The target is a bacterial SnoaL-like domain-containing protein.

Target sequence: MALTEQKFKTWLSAYGRAWEARDGTAFAKLFADNALYYWTPFAEPKKGPAEIAAAFLAASNGQREIDFGARVLYVQAQLGAAHWSCAFTRARTGRRVHLDGVLVVQFDDGGKALSLREWWHTDER

The binder is a 66-residue minibinder with this starting sequence: SKEKRKKLYRGILAGLDNQLDAVDAGEAKAKKSGKLTPKVKRKFDRATQEINEAMGKVSYALQLLN

Backbone model:
């Protein structure tokens, strides 16, 4: 079934809630069994829900007061693109970090991400 | 038991967090002494990445026990 803007917004909301709670099991459920997550264009992708969730928990370690937002840019067929932002405090330093980026997700028929590519910049105060 | 495994994983995470503190301290010392070249910084960044990756795996295993 084709992706809709509302289905993509629902998925993005779940993605944001999992990050805000640093909930690896909720994060894992967003991905298909054979999902590829391209964290950065420079490295091999994370493969499958368990590896993706472990990488998510590694990256979000020590993040507090996490505030995620996203805006749908494009939906066609099984593909969605979004502008997203995330702000958090590093527990170790107390500094506020802002991430601003774009993600592109290709979905399977069950609404799980088959691939996720992201590009982002960081600003830390 | 489930509770014994949770306790083990929390202990492993505490140990990994201590290693991360040690890496951070080493990096800070190198920076203060003017020895934090780009090459040396990449070595510290790799160590931090490896520790965080291990922490992520154990954290996920712990969350699966909830």
């Amino acid at each position: 079934m084709a992706l809709t803007e509302q289905k993509f917004k629902t998925w993005l909301s779940a993605y944001g809630r999992a990050w805000e709670a640093r909930d690896g099991t909720a994060f894992a459920k967003l991905f298909a069994d054979n999902a590829l997550y391209y964290w950065t264009p420079f490295a091999e992708p994370k493969k499958g829900p368990a590896e993706i969730a472990a990488a998510f928990l590694a990256a979000s370690n020590g993040q507090r007061e996490i505030d995620f937002g996203a805006r749908v840019l494009y939906v066609q067929a099984q593909l969605g693109a979004a502008h997203w932002s995330c702000a958090f405090t590093r527990a170790r330093t107390g500094r506020r970090v802002h991430l601003d980026g774009v993600l592109v997700v290709q979905f399977d028929d069950g609404g799980k991400a088959l691939s996720l590519r992201e590009w982002w910049h960081t600003d830390e105060r | 038991s489930k509770e014994k495994r949770k306790k083990l994983y929390r202990g492993i995470l505490a140990g990994l967090d201590n290693q991360l503190d040690a890496v951070d301290a080493g990096e800070a010392k190198a920076k203060k002494s003017g020895k934090l070249t780009p090459k040396v910084k990449r070595k510290f960044d790799r160590a931090t990445q490896e520790i965080n990756e291990a922490m992520g795996k154990v954290s996920y295993a712990l969350q699966l026990l909830n």

The site on the target is mostly helical. Gly24, Thr25, Ala28, Ala50, Ala53, Ala54, Leu57 and Ala58 form a largely nonpolar surface of mostly small side chains. Arg22, Asp23, Asn61 and Arg92 lie in loops, and Arg95 is on a strand.

In the starting design, the binder's first helix offers Asp17, Asp21 and Asp24, each forming a salt bridge with target Arg92. On its second helix, Tyr60 lies across target Gly24, Ala28, Ala50, Ala53 and Leu57. Binder Ser59 and Gln63 also rest against that leucine, and Gln63 hydrogen-bonds to the target backbone at Arg22, Gly24 and Thr25.

All structures and effects here come from comparing computer predictions of the interface, and none is measured. Every swap is in the binder.

## Trial 1: L8T

L8T is computed to be favorable relative to the starting design, and it becomes the running best. The swap replaces a hydrophobic side chain early in the first helix with a smaller, polar one. Neither keeps a steady contact with the target, so the contacts do not explain the gain.

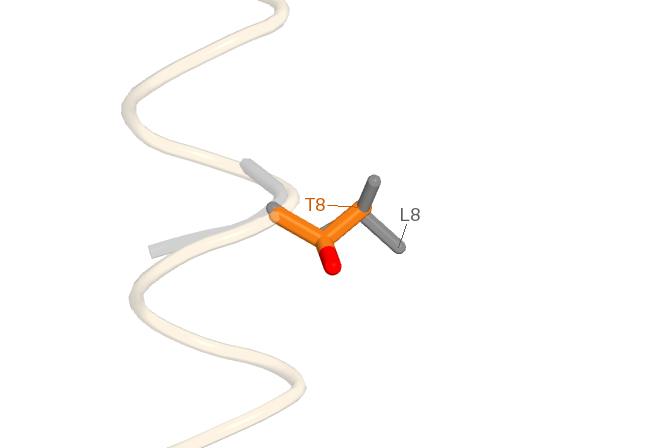
The L8T swap, with no target residue near enough to draw; close-ups show the old side chain in gray, the new one in orange and target residues in blue. Dashes in these pictures mark polar contacts in a single prediction; some don't hold up in repeat predictions, and the text doesn't count them.

## Trial 2: D21Y, N52V and K57Y

Together, D21Y, N52V and K57Y are computed to be strongly unfavorable, and they are dropped. In the running best, binder Asp21 pairs with target Arg92, Asn52 hydrogen-bonds to target Asn61, and Lys57 grazes target Ala54. The variant cannot be placed reliably on the target. Tyrosine lacks the aspartate's charge and valine's side chain cannot hydrogen-bond, so lost polar pairing is a plausible cause, but no single swap can be blamed.

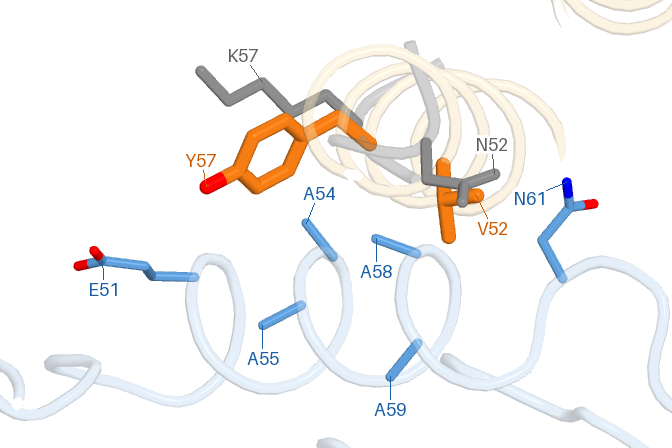
K57Y and N52V, laid onto the earlier design's pose, near target Ala54, Ala55, Ala58 and Asn61.

## Trial 3: K57P

K57P alone is computed to be unfavorable by a wide margin, and the lysine stays. The proline sits more closely against target Ala54 than the lysine does, but on the other helix, binder Asp17 loses its salt bridge to target Arg92. Proline has no backbone NH and tends to bend a helix, so in this sequence it may shift the binder in a way that costs more than the local packing returns.

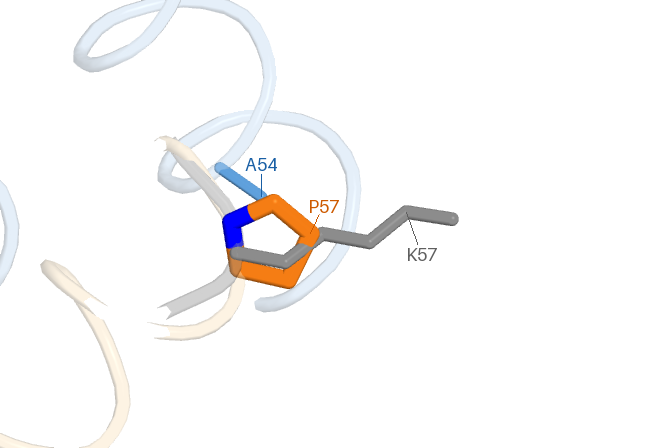
The K57P swap beside target Ala54.

## Trial 4: Y60E

The swap Y60E is computed to be strongly unfavorable and is discarded. Binder Tyr60 covers the target patch of Gly24, Ala28, Ala50, Ala53 and Leu57, and with glutamate there the predicted docking becomes uncertain. Small side chains leave a shallow surface that a flat ring covers well. Glutamate probably fails both by covering less and by bringing a charge to a patch with nothing to balance it.

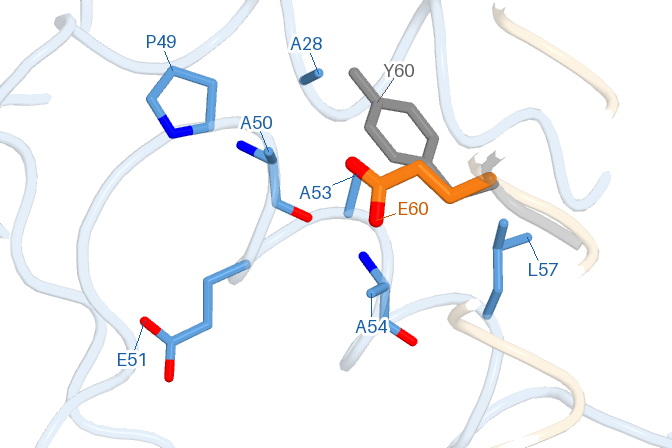
Y60E, laid onto the earlier design's pose, facing target Ala28, Ala50, Ala53, Ala54 and Leu57.

## Trial 5: D17E

Next comes D17E, which is computed to be unfavorable, so the aspartate is kept. Binder Asp17 forms a salt bridge with target Arg92, whereas the glutamate holds no lasting contact. The charge is the same, which suggests that the longer, more flexible side chain places it less well.

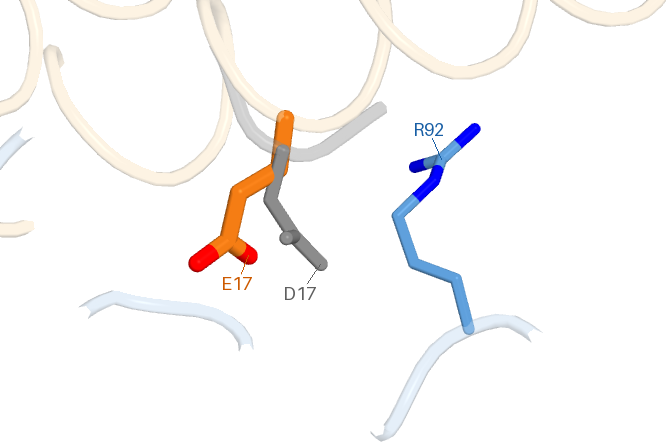
The D17E swap near target Arg92.

## Trial 6: S59A

Small as it is, S59A is computed to be very unfavorable and is set aside. Binder Ser59 rests against target Leu57, and the alanine variant has no dependable placement. Alanine would normally suit both a helix and a leucine neighbor, so the contact does not explain so large a loss.

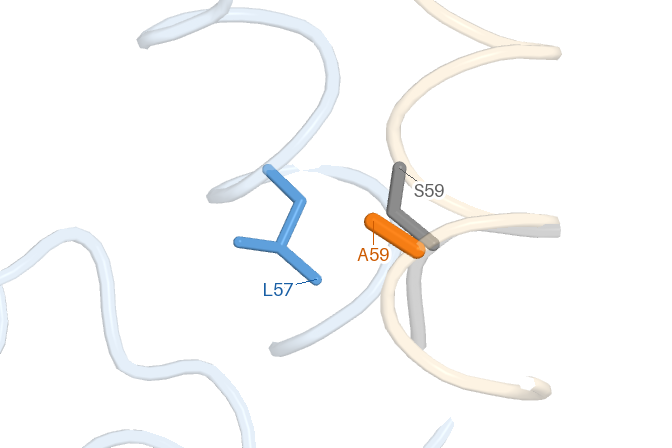
S59A, laid onto the earlier design's pose, beside target Leu57.

## Trial 7: L20I and L64A

The pair L20I and L64A is computed to be strongly unfavorable, and neither is kept. Binder Leu20 lies against target Arg92 and Leu64 just brushes target Thr25; after the swaps, the complex is no longer predicted with confidence. An arginine has a nonpolar stem that leucine can cover, and isoleucine, branching nearer the backbone, may fit it poorly. This trial cannot separate that from the trimming of Leu64.

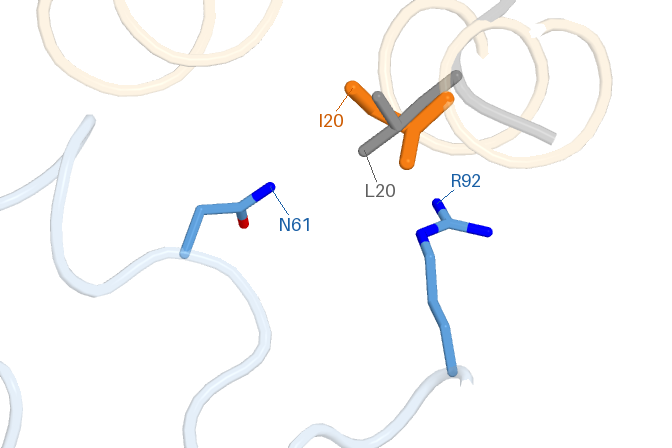
L20I, laid onto the earlier design's pose, with target Asn61 and Arg92.

## Trial 8: D24F

For D24F, the effect is computed to be heavily unfavorable, leaving the running best unchanged. Binder Asp24 has a salt bridge with target Arg92, and the phenylalanine variant finds no convincing position on the target. The swap removes a charge and adds a bulky ring, and either could be responsible.

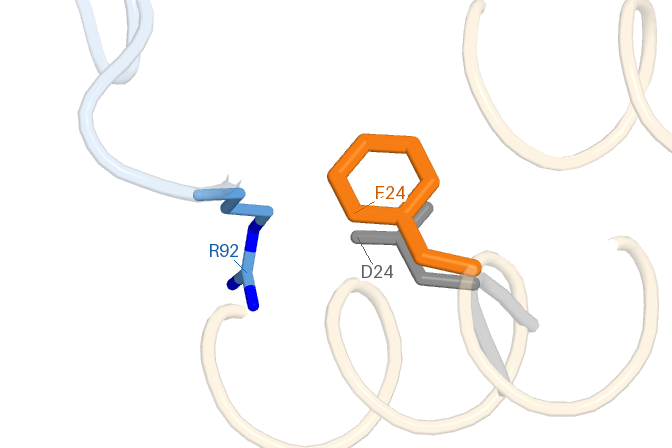
D24F, laid onto the earlier design's pose, next to target Arg92.

## Trial 9: N52E and L64A

Combining N52E with L64A is computed to be about neutral, and the pair is not adopted. Binder residue 52 gives up its hydrogen bond to target Asn61 and only skims target Ala58, while binder Ser59 gains a hydrogen bond to Asn61, perhaps compensating. Ala64 brushes target Thr25 much as the leucine does. Since L64A is tolerated here, L20I becomes the likelier cause of the loss in trial 7.

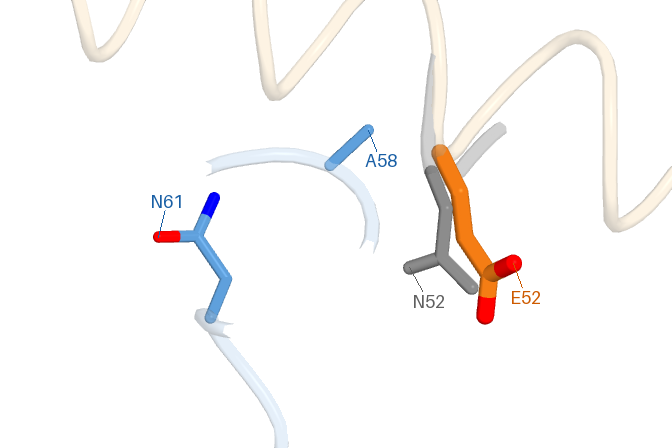
The N52E swap with target Ala58 and Asn61.

## Trial 10: L20D

L20D is computed to be strongly unfavorable, and the leucine remains. An acid near target Arg92 might look attractive, but replacing the binder leucine that lies against it leaves the docking unresolved. The likely lesson is that this position supplies a nonpolar shape, which another carboxylate in an already acidic stretch cannot provide.

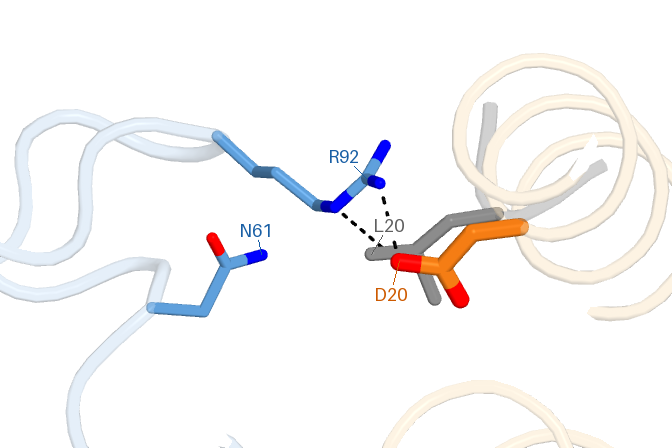
L20D, laid onto the earlier design's pose, with target Asn61 and Arg92.

## Trial 11: N52D and S59N

N52D with S59N is computed to be favorable, and both enter the running best. Binder Asp52 keeps the hydrogen bond to target Asn61; aspartate has the same reach as asparagine, while the longer glutamate of trial 9 loses that bond. Binder Asn59 touches target Leu57 more lightly than the serine does, and Asp17 loses its salt bridge to target Arg92. These contacts do not account for the gain, and neither swap can take the credit alone. Evidently the Asp17 bridge can be lost without an overall penalty.

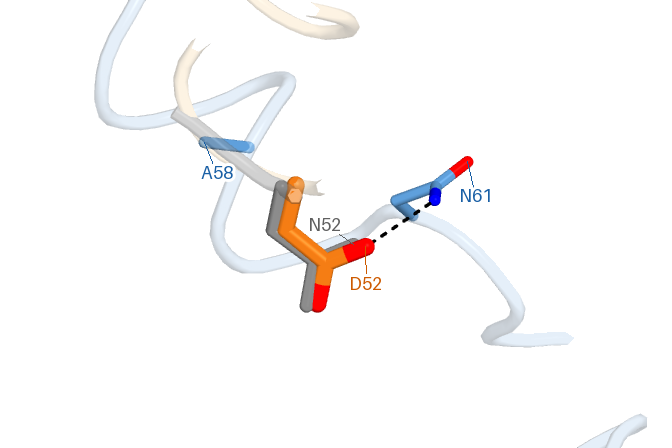
The N52D swap with target Ala58 and Asn61.

## Trial 12: A54K

The binder swap A54K is computed to be favorable and is carried forward. This second-helix position makes no persistent contact with the target as either alanine or lysine. An indirect effect on the helix or on overall charge is possible, but the contacts offer no explanation.

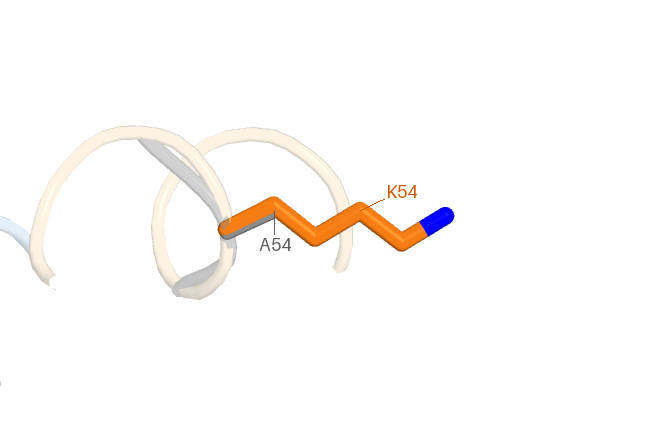
The A54K swap, with no target residue close enough to draw.

## Trial 13: K7R

K7R is computed to make little difference, so the lysine stays. The swap preserves a positive charge early in the binder's first helix, and neither side chain engages the target steadily.

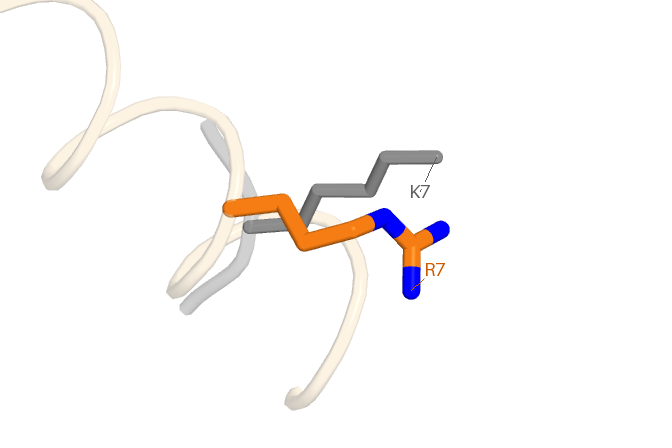
The K7R swap, with no target residue in drawing range.

## Trial 14: K35D and Q49E

Taken together, K35D and Q49E are computed to be roughly neutral and are left behind. Binder position 35 is in a loop and position 49 is in the second helix, and neither has a stable target contact before or after. Binder Met55 comes to rest against target Asn61, but that contact and the added negative charge bring no net benefit.

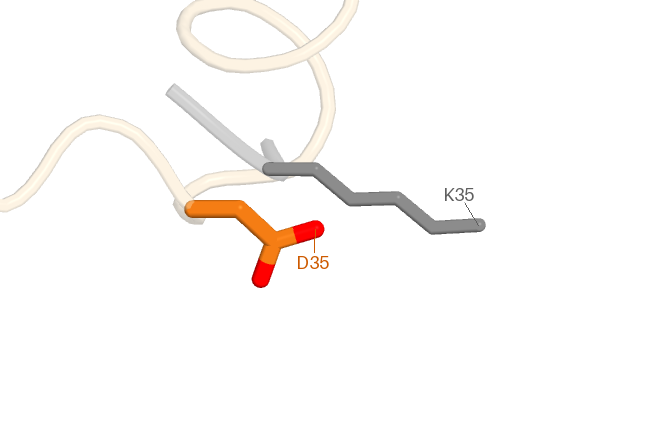
The K35D swap, with no target residue near enough to show.

## Trial 15: K43Q

With K43Q, the effect is computed to be essentially neutral, and the running best stands. The swap removes a charge from the binder's second helix, at a position where neither residue makes steady contact with the target.

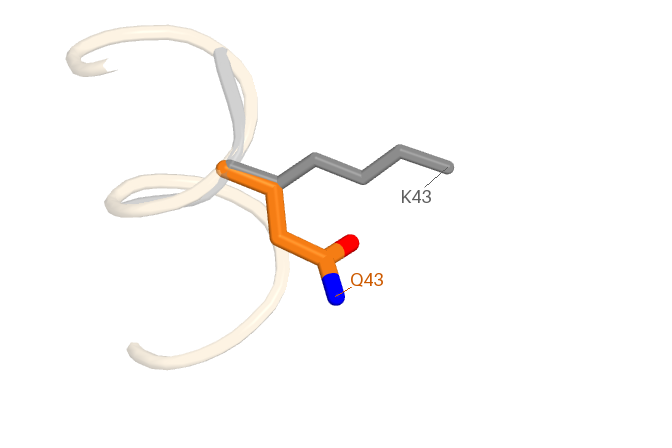
The K43Q swap, with no target residue close enough to appear.

## Trial 16: L16Y, D24A and K57P

The combination of L16Y, D24A and K57P is computed to be favorable and becomes the running best. Binder Tyr16, like the leucine before it, has no regular target contact. Ala24 trades the salt bridge with target Arg92 for nonpolar contact with the same residue, and Pro57 settles against target Ala54. Elsewhere, binder Asp17 gains a backbone hydrogen bond with Arg92 and Met55 meets target Asn61, although binder Lys31 comes near the like charge of target Arg95.

No one swap can be credited, but the result revises earlier readings. Position 24 can do without its charge here, so bulk is the likelier problem with phenylalanine. And K57P, so costly alone in trial 3, is accommodated in this altered sequence, suggesting that its effect depends on the rest of the binder.

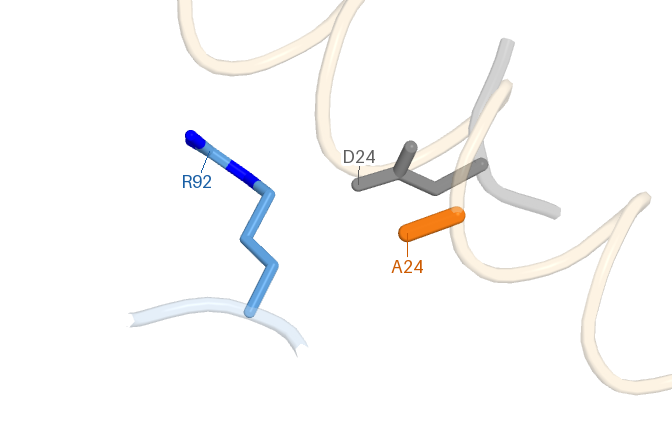
The D24A swap beside target Arg92.

## Trial 17: D21Y, G56M and Q63M

As a set, D21Y, G56M and Q63M are computed to be strongly unfavorable, and they are rejected. In the running best, binder Asp21 pairs with target Arg92, and Gly56 lies just within reach of target Ala54, Leu57 and Ala58. Binder Gln63 hydrogen-bonds to the target backbone at Arg22, Gly24 and Thr25 while resting on Asp23 and Leu57. The variant has no trustworthy docking arrangement. Methionine could crowd the surface at 56 and cannot reproduce the amide's hydrogen bonds at 63, and tyrosine removes the charge at 21. Any of these may contribute.

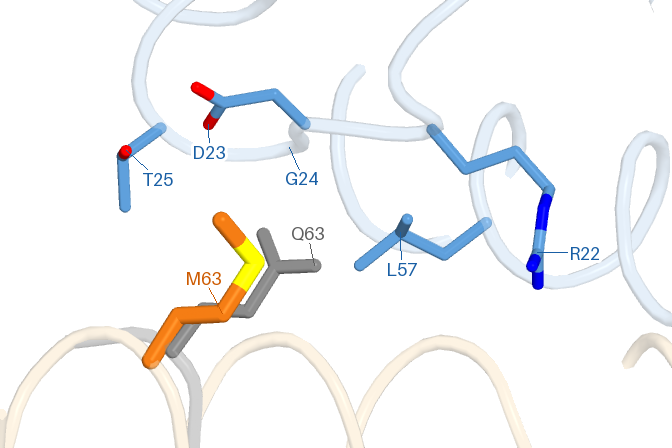
Q63M, laid onto the earlier design's pose, with target Arg22, Asp23, Gly24, Thr25 and Leu57.

## The final design

The best design overall is that of trial 16, carrying L8T, L16Y, D24A, N52D, A54K, K57P and S59N. It is computed to be far more favorable than the start, and its interface is predicted with confidence.

Final sequence: SKEKRKKTYRGILAGYDNQLDAVAAGEAKAKKSGKLTPKVKRKFDRATQEIDEKMGPVNYALQLLN

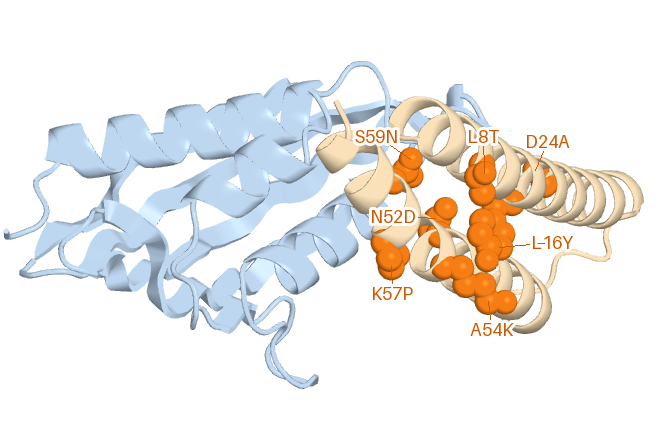
The whole final complex, with the target pale blue, the binder pale orange and side chains that differ from the start as orange spheres.

## What this target wants

On the binder's first helix, the predictions favor a mix of acidic and nonpolar side chains around target Arg92. Asp17 and Asp21 both form salt bridges with it in the final model, while Leu20 and the small Ala24 lie against it. The case for Asp21 is indirect, since it is only ever replaced alongside other swaps.

On the second helix, they favor the aromatic Tyr60 over the target's glycine, alanines and Leu57, with Gln63 bonding to the target backbone from Arg22 to Thr25. A short hydrogen-bonding side chain at binder position 52 suits target Asn61, with Met55 alongside. Serine or asparagine fits at 59, against target Leu57, and glycine at 56 probably allows the helix its close approach.

The predictions argue against an acid at binder positions 20 or 60, a longer acid at 17, a bulky ring at 24 and alanine at 59, and less directly against isoleucine at 20. Proline at 57 is favored only in combination with other swaps, and should not be assumed to transfer to another sequence.